# Nanobody swaps against D-ribose pyranase

The target was D-ribose pyranase from Aeromonas salmonicida.

Target sequence: MKRGVLLNAPLSALVAQMGHTDEITVCDAGLPIPAGPERIDLALMAGTPNLQTVLKALLTDLVVEKVIMASEIKLISPDTHQALLDQIETHSLEQGKPIAIEYCLHEEFKTRSRQSKAIVRSGEITPYANLILCAGVAF

Starting nanobody: DVQLVESGGGVVQPGGSLRLSCVASGYTSSIYSMGWYRQAPGKEREKVAHILSSGKITYADSAKGRFTISRDESKNTVYLQMNSLRPEDTAAYYCRALDNSRGVSYWGQGTLVTVSS

The predicted pose of the binder on its target:
């Protein structure tokens, strides 16, 4: 079997193909997914897998230089927002490089997600629990 | 720009204690964390302890149980209390601040800790 945290074949292939500045959207169960980006649907049932679990798996093998979230998450889903910040800050320490955190309105977030290489759908049901990962370089 | 100034390094015998301080000055953002790193001669710099913007603390395995990190937000100061010091703790100790709103990090100049008889 594959060693390590990330076992999913489509996600493993996606991470291996990421170039500098390429983007991945990781989304809740309800985010509209446009044509264009590869759709990777991991949602099994409501809540499973949650966003943080999908993010943990992706971050194990990905250098990230920037994360984008909808600003609405701060007020509407503050506990989830803080958990994602902790996860991003922890990854910043692990990879040895800082990660910029940007916010935009949810409507702008949806427009931006059209540029992603892939959109990874989780079973997350918390409002505005979506983020765009912008790939960095290891060197 | 943020400036970081470490203090509290010195020479101490095995089993002794030191308290390091790091004062941050200048602009800071809302997503701002601080920590301590160290570099022994011939080795790579390694994390010792870090406080996230939420107040969550992480320690390296080598520091756990002997070192305590704390922060005084009113003074923009982070501390590292080092107890039960060993010769292998000999290193330059660096303060680091991460500004994750801007995606930048800052380093202090370092303070030397020497643990020897």
């Amino acid at each position: 079997m594959k060693r390590g945290v990330l076992l999913n074949a489509p996600l493993s292939a996606l991470v291996a193909q990421m170039g500098h500045t390429d983007e991945i959207t990781v989304c809740d169960a309800g985010l509209p997914i446009p044509a264009g980006p590869e759709r990777i649907d991991l949602a099994l049932m409501a809540g499973t897998p949650n966003l943080q679990t999908v993010l943990k798996a992706l971050l194990t093998d990905l250098v990230v230089e920037k994360v984008i979230m909808a600003s609405e998450i701060k007020l509407i889903s503050p506990d989830t927002h803080q958990a994602l910040l902790d996860q991003i800050e922890t990854h910043s320490l692990e990879q040895g490089k800082p990660i910029a955190i940007e916010y935009c309105l949810h409507e702008e977030f949806k427009t931006r997600s059209r540029q992603s290489k892939a959109i990874v759908r989780s079973g997350e049901i918390t409002p505005y629990a979506n983020l765009i990962l912008c790939a960095g370089v290891a060197f | 720009d943020v400036q970081l100034v470490e203090s509290g390094g010195g020479v101490v015998q095995p089993g002794g204690s030191l308290r390091l301080s790091c004062v941050a000055s200048g602009y800071t953002s809302s997503i701002y964390s601080m920590g301590w790193y160290r570099q022994a001669p011939g080795k790579e710099r390694e994390k010792v302890a870090h406080i996230l913007s939420s107040g969550k603390i992480t320690y390296a395995d080598s520091a756990k149980g002997r070192f305590t990190i704390s922060r005084d937000e009113s003074k923009n100061t982070v501390y590292l209390q080092m107890n039960s010091l060993r010769p292998e703790d000999t290193a330059a100790y660096y303060c680091r601040a991460l500004d994750n709103s801007r995606g930048v990090s800052y380093w202090g100049q370092g303070t030397l800790v020497t643990v020897s008889s």

All structures and binding effects below were predicted by a model, and none was measured experimentally.

## CDR1 and CDR2 along the target helix

For the binder in complex with the target, S33G was predicted to be an affinity-reducing swap. Binder Ser33 in CDR1 (numbering is sequential along each chain) had only grazed target Glu89, and glycine kept no stable contact. Neighboring Tyr32 gained contacts with target Glu89 and Ile99, so the contacts did not explain the loss.

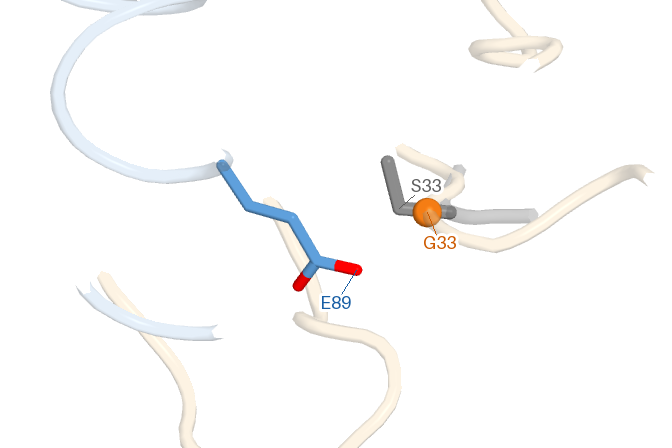
S33G beside target Glu89, with the old side chain in gray, the new in orange and target residues in blue. Only one of the repeated predictions is pictured each time, with dashes for its possible hydrogen bonds; some don't hold up in repeat predictions, and the text doesn't count them.

Under L52G+S101W, the binder's predicted affinity moved sharply downward. Leu52 in CDR2 had rested against target Asp86 and Glu89, while Ser101 in CDR3 had brushed target Ile101. The variant could not be placed reliably. Lost leucine packing or added tryptophan bulk could each have been responsible.

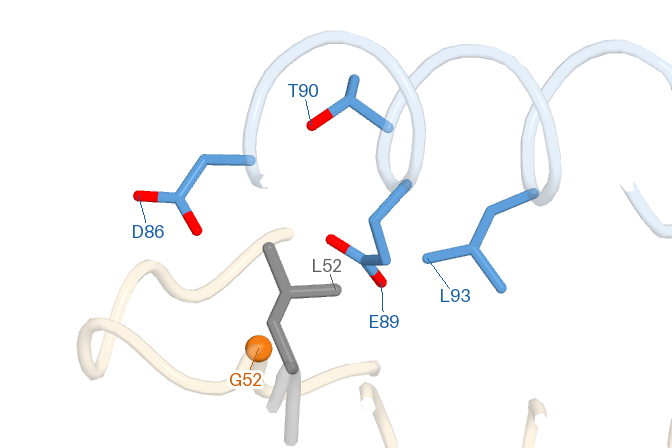
L52G with target Asp86, Glu89, Thr90 and Leu93.

It seemed from the model that S53Y+S54G left affinity far lower. Binder Ser53 had hydrogen-bonded to target Glu89 through both backbone and side chain, and Ser54 had touched target Gln82 and hydrogen-bonded to Asp86. No dependable pose emerged. Small hydroxyl groups suit such carboxylates, though the swaps' effects could not be separated.

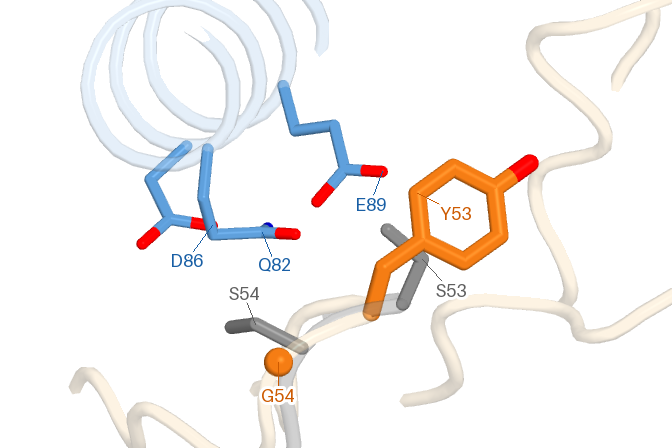
S53Y+S54G with target Gln82, Asp86 and Glu89.

Given S54N, the binder was expected to bind the target much worse. Serine's hydrogen bond to target Asp86 gave way to an uncertain binding arrangement. Asparagine can also donate hydrogen bonds, so its size or geometry was the likelier problem. The starting design remained the parent sequence.

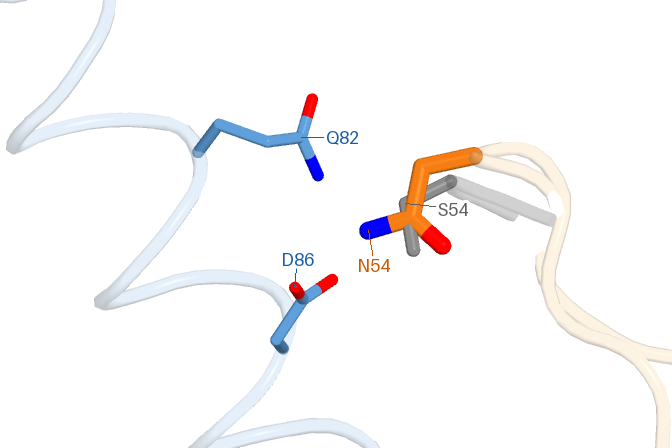
S54N laid onto the earlier design's pose, with target Gln82 and Asp86.

## CDR3 at the target loop, CDR2 at the helix

As a variant of the parent sequence, S105F was a stronger predicted binder. Ser105 in CDR3 had hardly reached target Pro98, whereas phenylalanine lay against Ser92, Gly96, Lys97 and Pro98. Proline and the exposed backbone around glycine offer a good surface for an aromatic ring, which probably explained the gain. This design became the parent sequence.

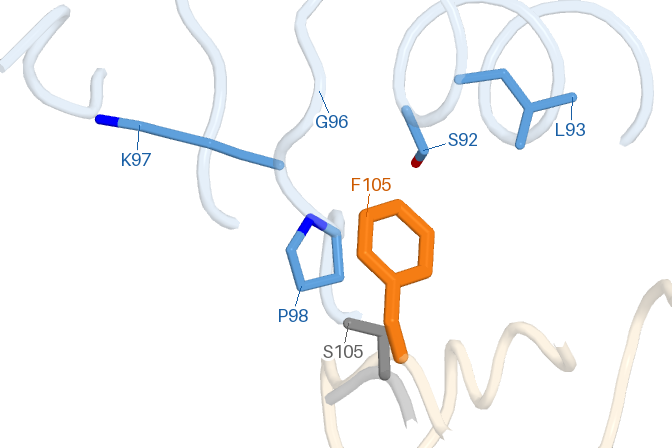
S105F with target Ser92, Leu93, Gly96, Lys97 and Pro98.

The computed effect of S33L+S54T on binding was strongly detrimental. Binder Ser33 had been near target Glu89, and Ser54 had engaged Gln82 and Asp86, but the variant had no trustworthy pose. Threonine kept a hydroxyl while adding a methyl branch, and either that branch or the larger leucine may have crowded the helix.

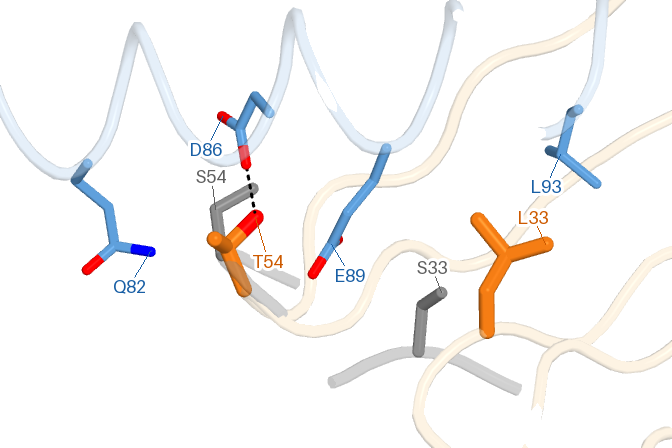
S33L+S54T with target Gln82, Asp86, Glu89 and Leu93.

In the modelled complex, S54G+L98Y was an affinity-enhancing change. In CDR3, Tyr98 kept leucine's contacts with target Glu89, Ser92 and Pro98, and added packing against Ile99 and a hydrogen bond to its backbone. Binder Asn100 also gained a hydrogen bond to target Glu89.

Meanwhile, binder Gly54 gave up serine's bond to target Asp86 and only skimmed Gln82. The binder also lost Tyr32's packing against target Glu89, Ser53's hydrogen bond to Gln82 and Lys56's salt bridge with Asp86. Tyrosine's combination of ring and hydroxyl plausibly outweighed these losses, but neither swap was tested alone. Both entered the parent sequence.

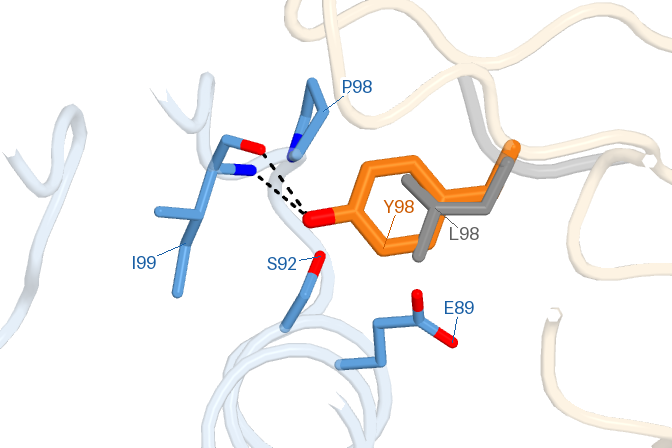
L98Y with target Glu89, Ser92, Pro98 and Ile99.

## CDR2 and the helix face from Gln82 to Thr90

With G54Q, predicted affinity dropped steeply. Binder Gln54 packed against target Gln82 and hydrogen-bonded to it, where glycine had made little contact, so the contacts alone did not account for the drop. Perhaps this part of CDR2 could hold a larger residue only with strain, which would also fit S54N.

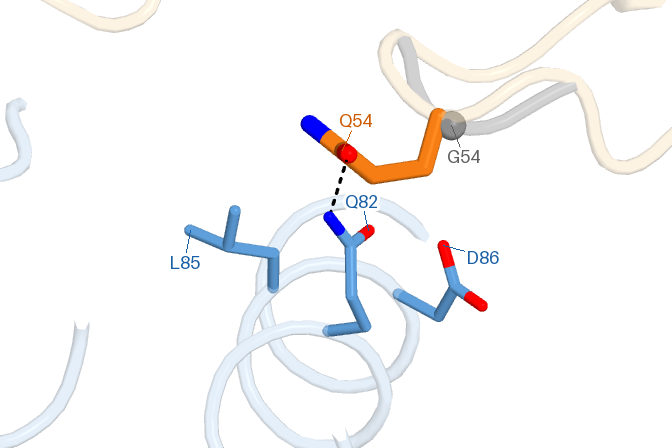
G54Q with target Gln82, Leu85 and Asp86.

L52F+G103A appeared to leave computed affinity much lower. In CDR3, Ala103 settled against target Pro98, Ile99 and Ala100, which glycine had scarcely touched. Binder position 52 shifted its packing from target Asp86 to Glu89, and binder Tyr32 also met Glu89. However, binder Ser53 lost its hydrogen bonds to that glutamate, and Tyr98 lost contact with target Ser92. The new ring may have disrupted the bonding around Glu89, though alanine could have contributed.

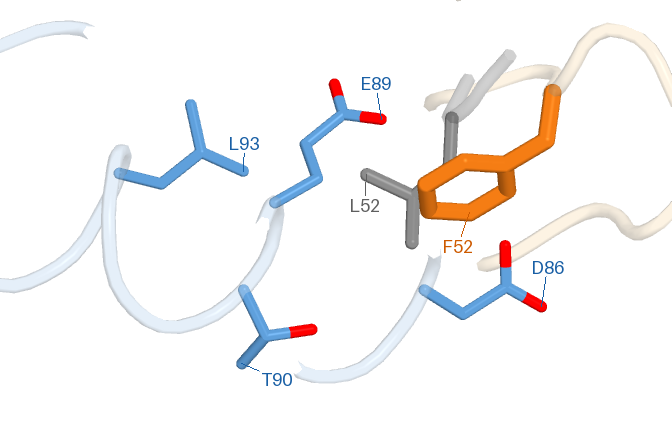
L52F with target Asp86, Glu89, Thr90 and Leu93.

Once given T58L, the binder was predicted to bind better. Thr58 in CDR2 had made no lasting contact, but leucine reached target Thr90, and binder Lys56 came to rest against target Asp86. The longer nonpolar side chain probably covered the target threonine's methyl group, extending the interface along the helix. The swap joined the parent sequence.

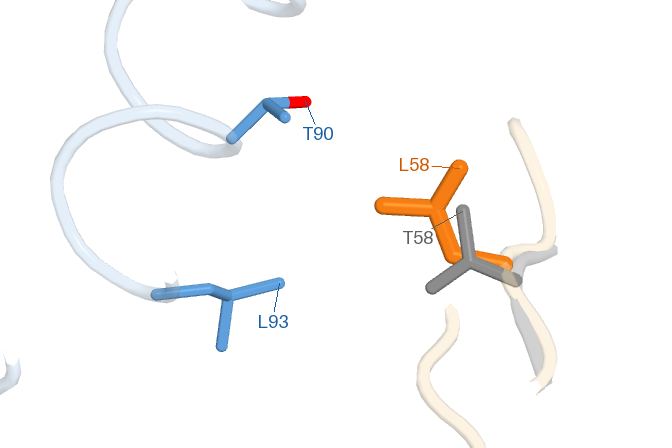
T58L with target Thr90 and Leu93.

Relative to that parent sequence, G54Y+S101F was a far weaker binder in the model. Binder Tyr54 leaned on target Gln82 more than glycine had, while Phe101 merely traded serine's faint contact with target Ile101 for one with Ala100. The contacts gave no clear cause, although bulk at position 54 had accompanied earlier losses.

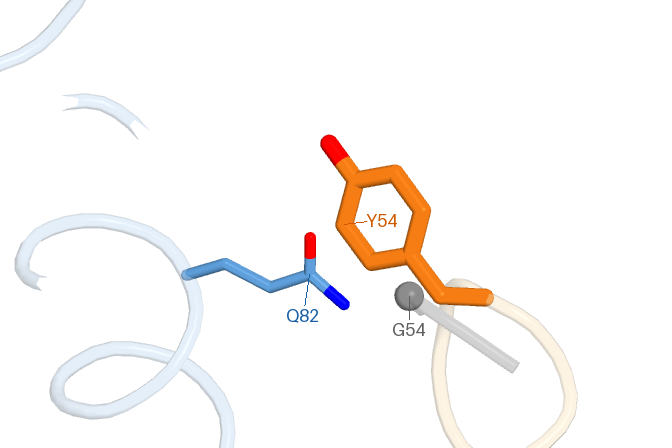
G54Y with target Gln82.

The effect of S53R+G54Q on predicted binding was severely detrimental. Binder Arg53 found no stable partner, forfeiting serine's hydrogen bonds to target Glu89, while Gln54 lay against target Gln82. The binder also lost Asn100's bond to Glu89 and Lys56's packing against Asp86. New contacts from binder Tyr32 to target Gln82, Leu85 and Asp86 evidently did not compensate. Since G54Q alone had been very costly, arginine's share was uncertain, but a positive charge near an acidic helix had produced no salt bridge.

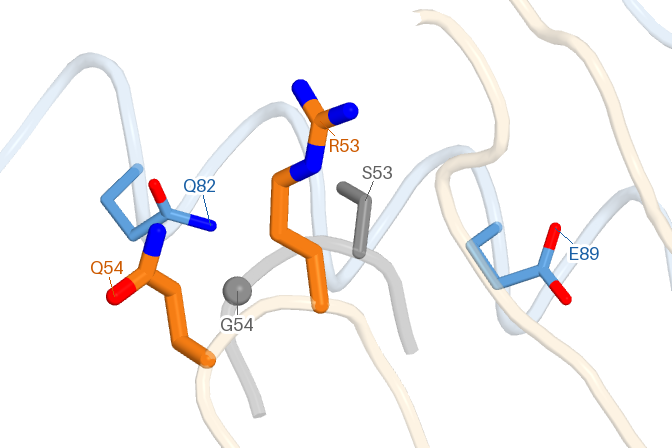
S53R+G54Q with target Gln82 and Glu89.

## CDR3 across the helix, loop and strand

For the modelled complex, F105W was a strongly affinity-reducing swap. Binder Trp105 covered target Gly96, Lys97 and Pro98, just as phenylalanine had, while packing against target Glu89 passed from binder Tyr98 to Asn100. The larger ring may have nudged CDR3, but these modest changes did not explain so large a loss.

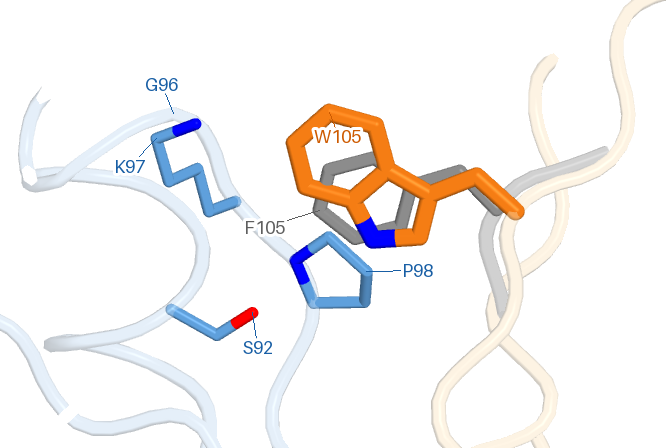
F105W with target Ser92, Gly96, Lys97 and Pro98.

Under Y98R, computed affinity fell a long way. Binder Tyr98 had fitted among target Glu89, Ser92, Pro98 and Ile99 and bonded to the Ile99 backbone, whereas the arginine variant could not be positioned with confidence. Both leucine and tyrosine had been accommodated, suggesting that the site preferred uncharged bulk to a flexible cation, despite the nearby glutamate.

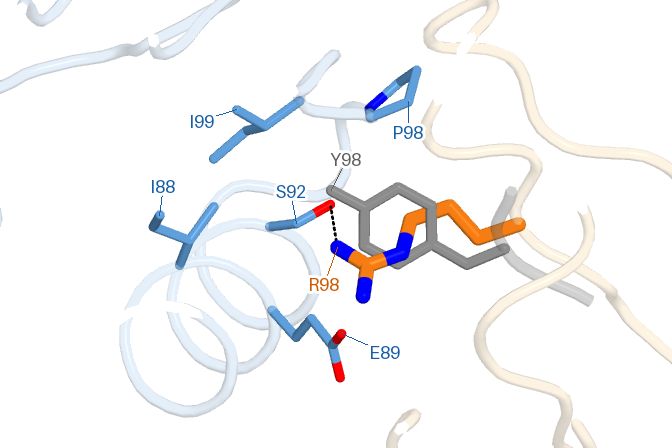
Y98R with target Ile88, Glu89, Ser92, Pro98 and Ile99.

It seemed that N100Y left predicted affinity about where it was. Binder Tyr100 retained asparagine's packing and backbone-to-backbone hydrogen bond with target Ile101. It exchanged the hydrogen bond to target Glu89 for packing against Leu85 and Glu89, apparently an even trade. The parent sequence kept Asn100.

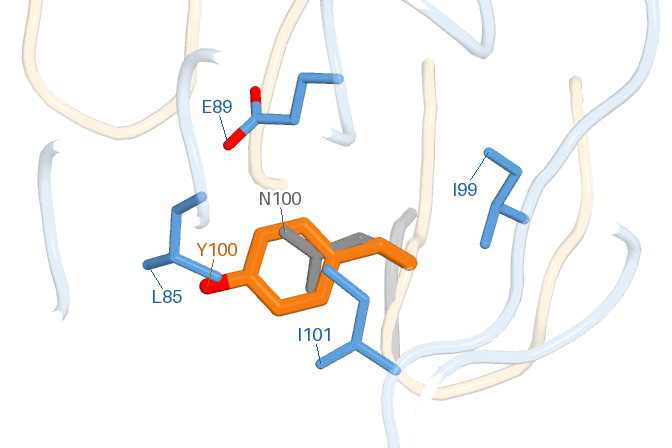
N100Y with target Leu85, Glu89, Ile99 and Ile101.

## The interface as a whole

The best design carried S54G+T58L+L98Y+S105F. It was predicted to bind far better than the starting nanobody, and its interface was modelled with confidence.

Best sequence: DVQLVESGGGVVQPGGSLRLSCVASGYTSSIYSMGWYRQAPGKEREKVAHILSGGKILYADSAKGRFTISRDESKNTVYLQMNSLRPEDTAAYYCRAYDNSRGVFYWGQGTLVTVSS

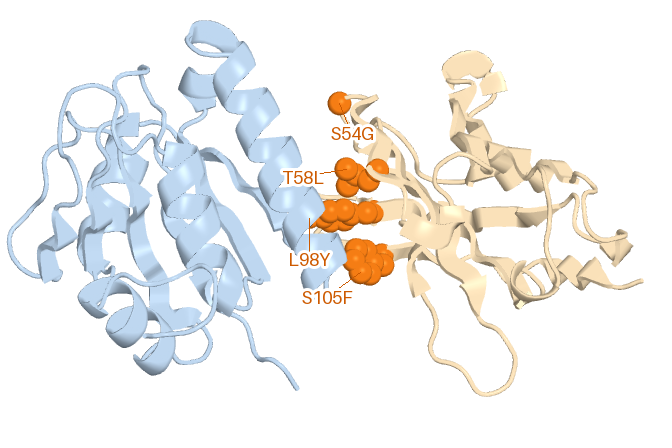
The whole final complex, with the target in pale blue, the binder in pale orange and side chains that differ from the start as orange spheres.

Along the target helix, the predictions favored a small hydrogen-bonding residue, Ser53, facing target Glu89. They paired it with aliphatic packing from binder Leu52 against Asp86 and Glu89, and from Leu58 against Thr90. Binder Lys56 added contact with target Asp86, while Lys47 and His50 covered target Leu93.

In CDR3, they favored Phe105 against the target's Gly96 to Pro98 loop, and Tyr98, introduced together with Gly54, for packing and a hydrogen bond to the target Ile99 backbone. Binder position 100 accepted asparagine or tyrosine, both of which preserved backbone pairing with target Ile101.

The predictions argued against glycine at binder position 33, arginine at 98, tryptophan at 105 and every residue larger than serine tried at 54. Designs that replaced Leu52 or Ser53, or put an aromatic ring at 101, also fared poorly, although those swaps always came with another.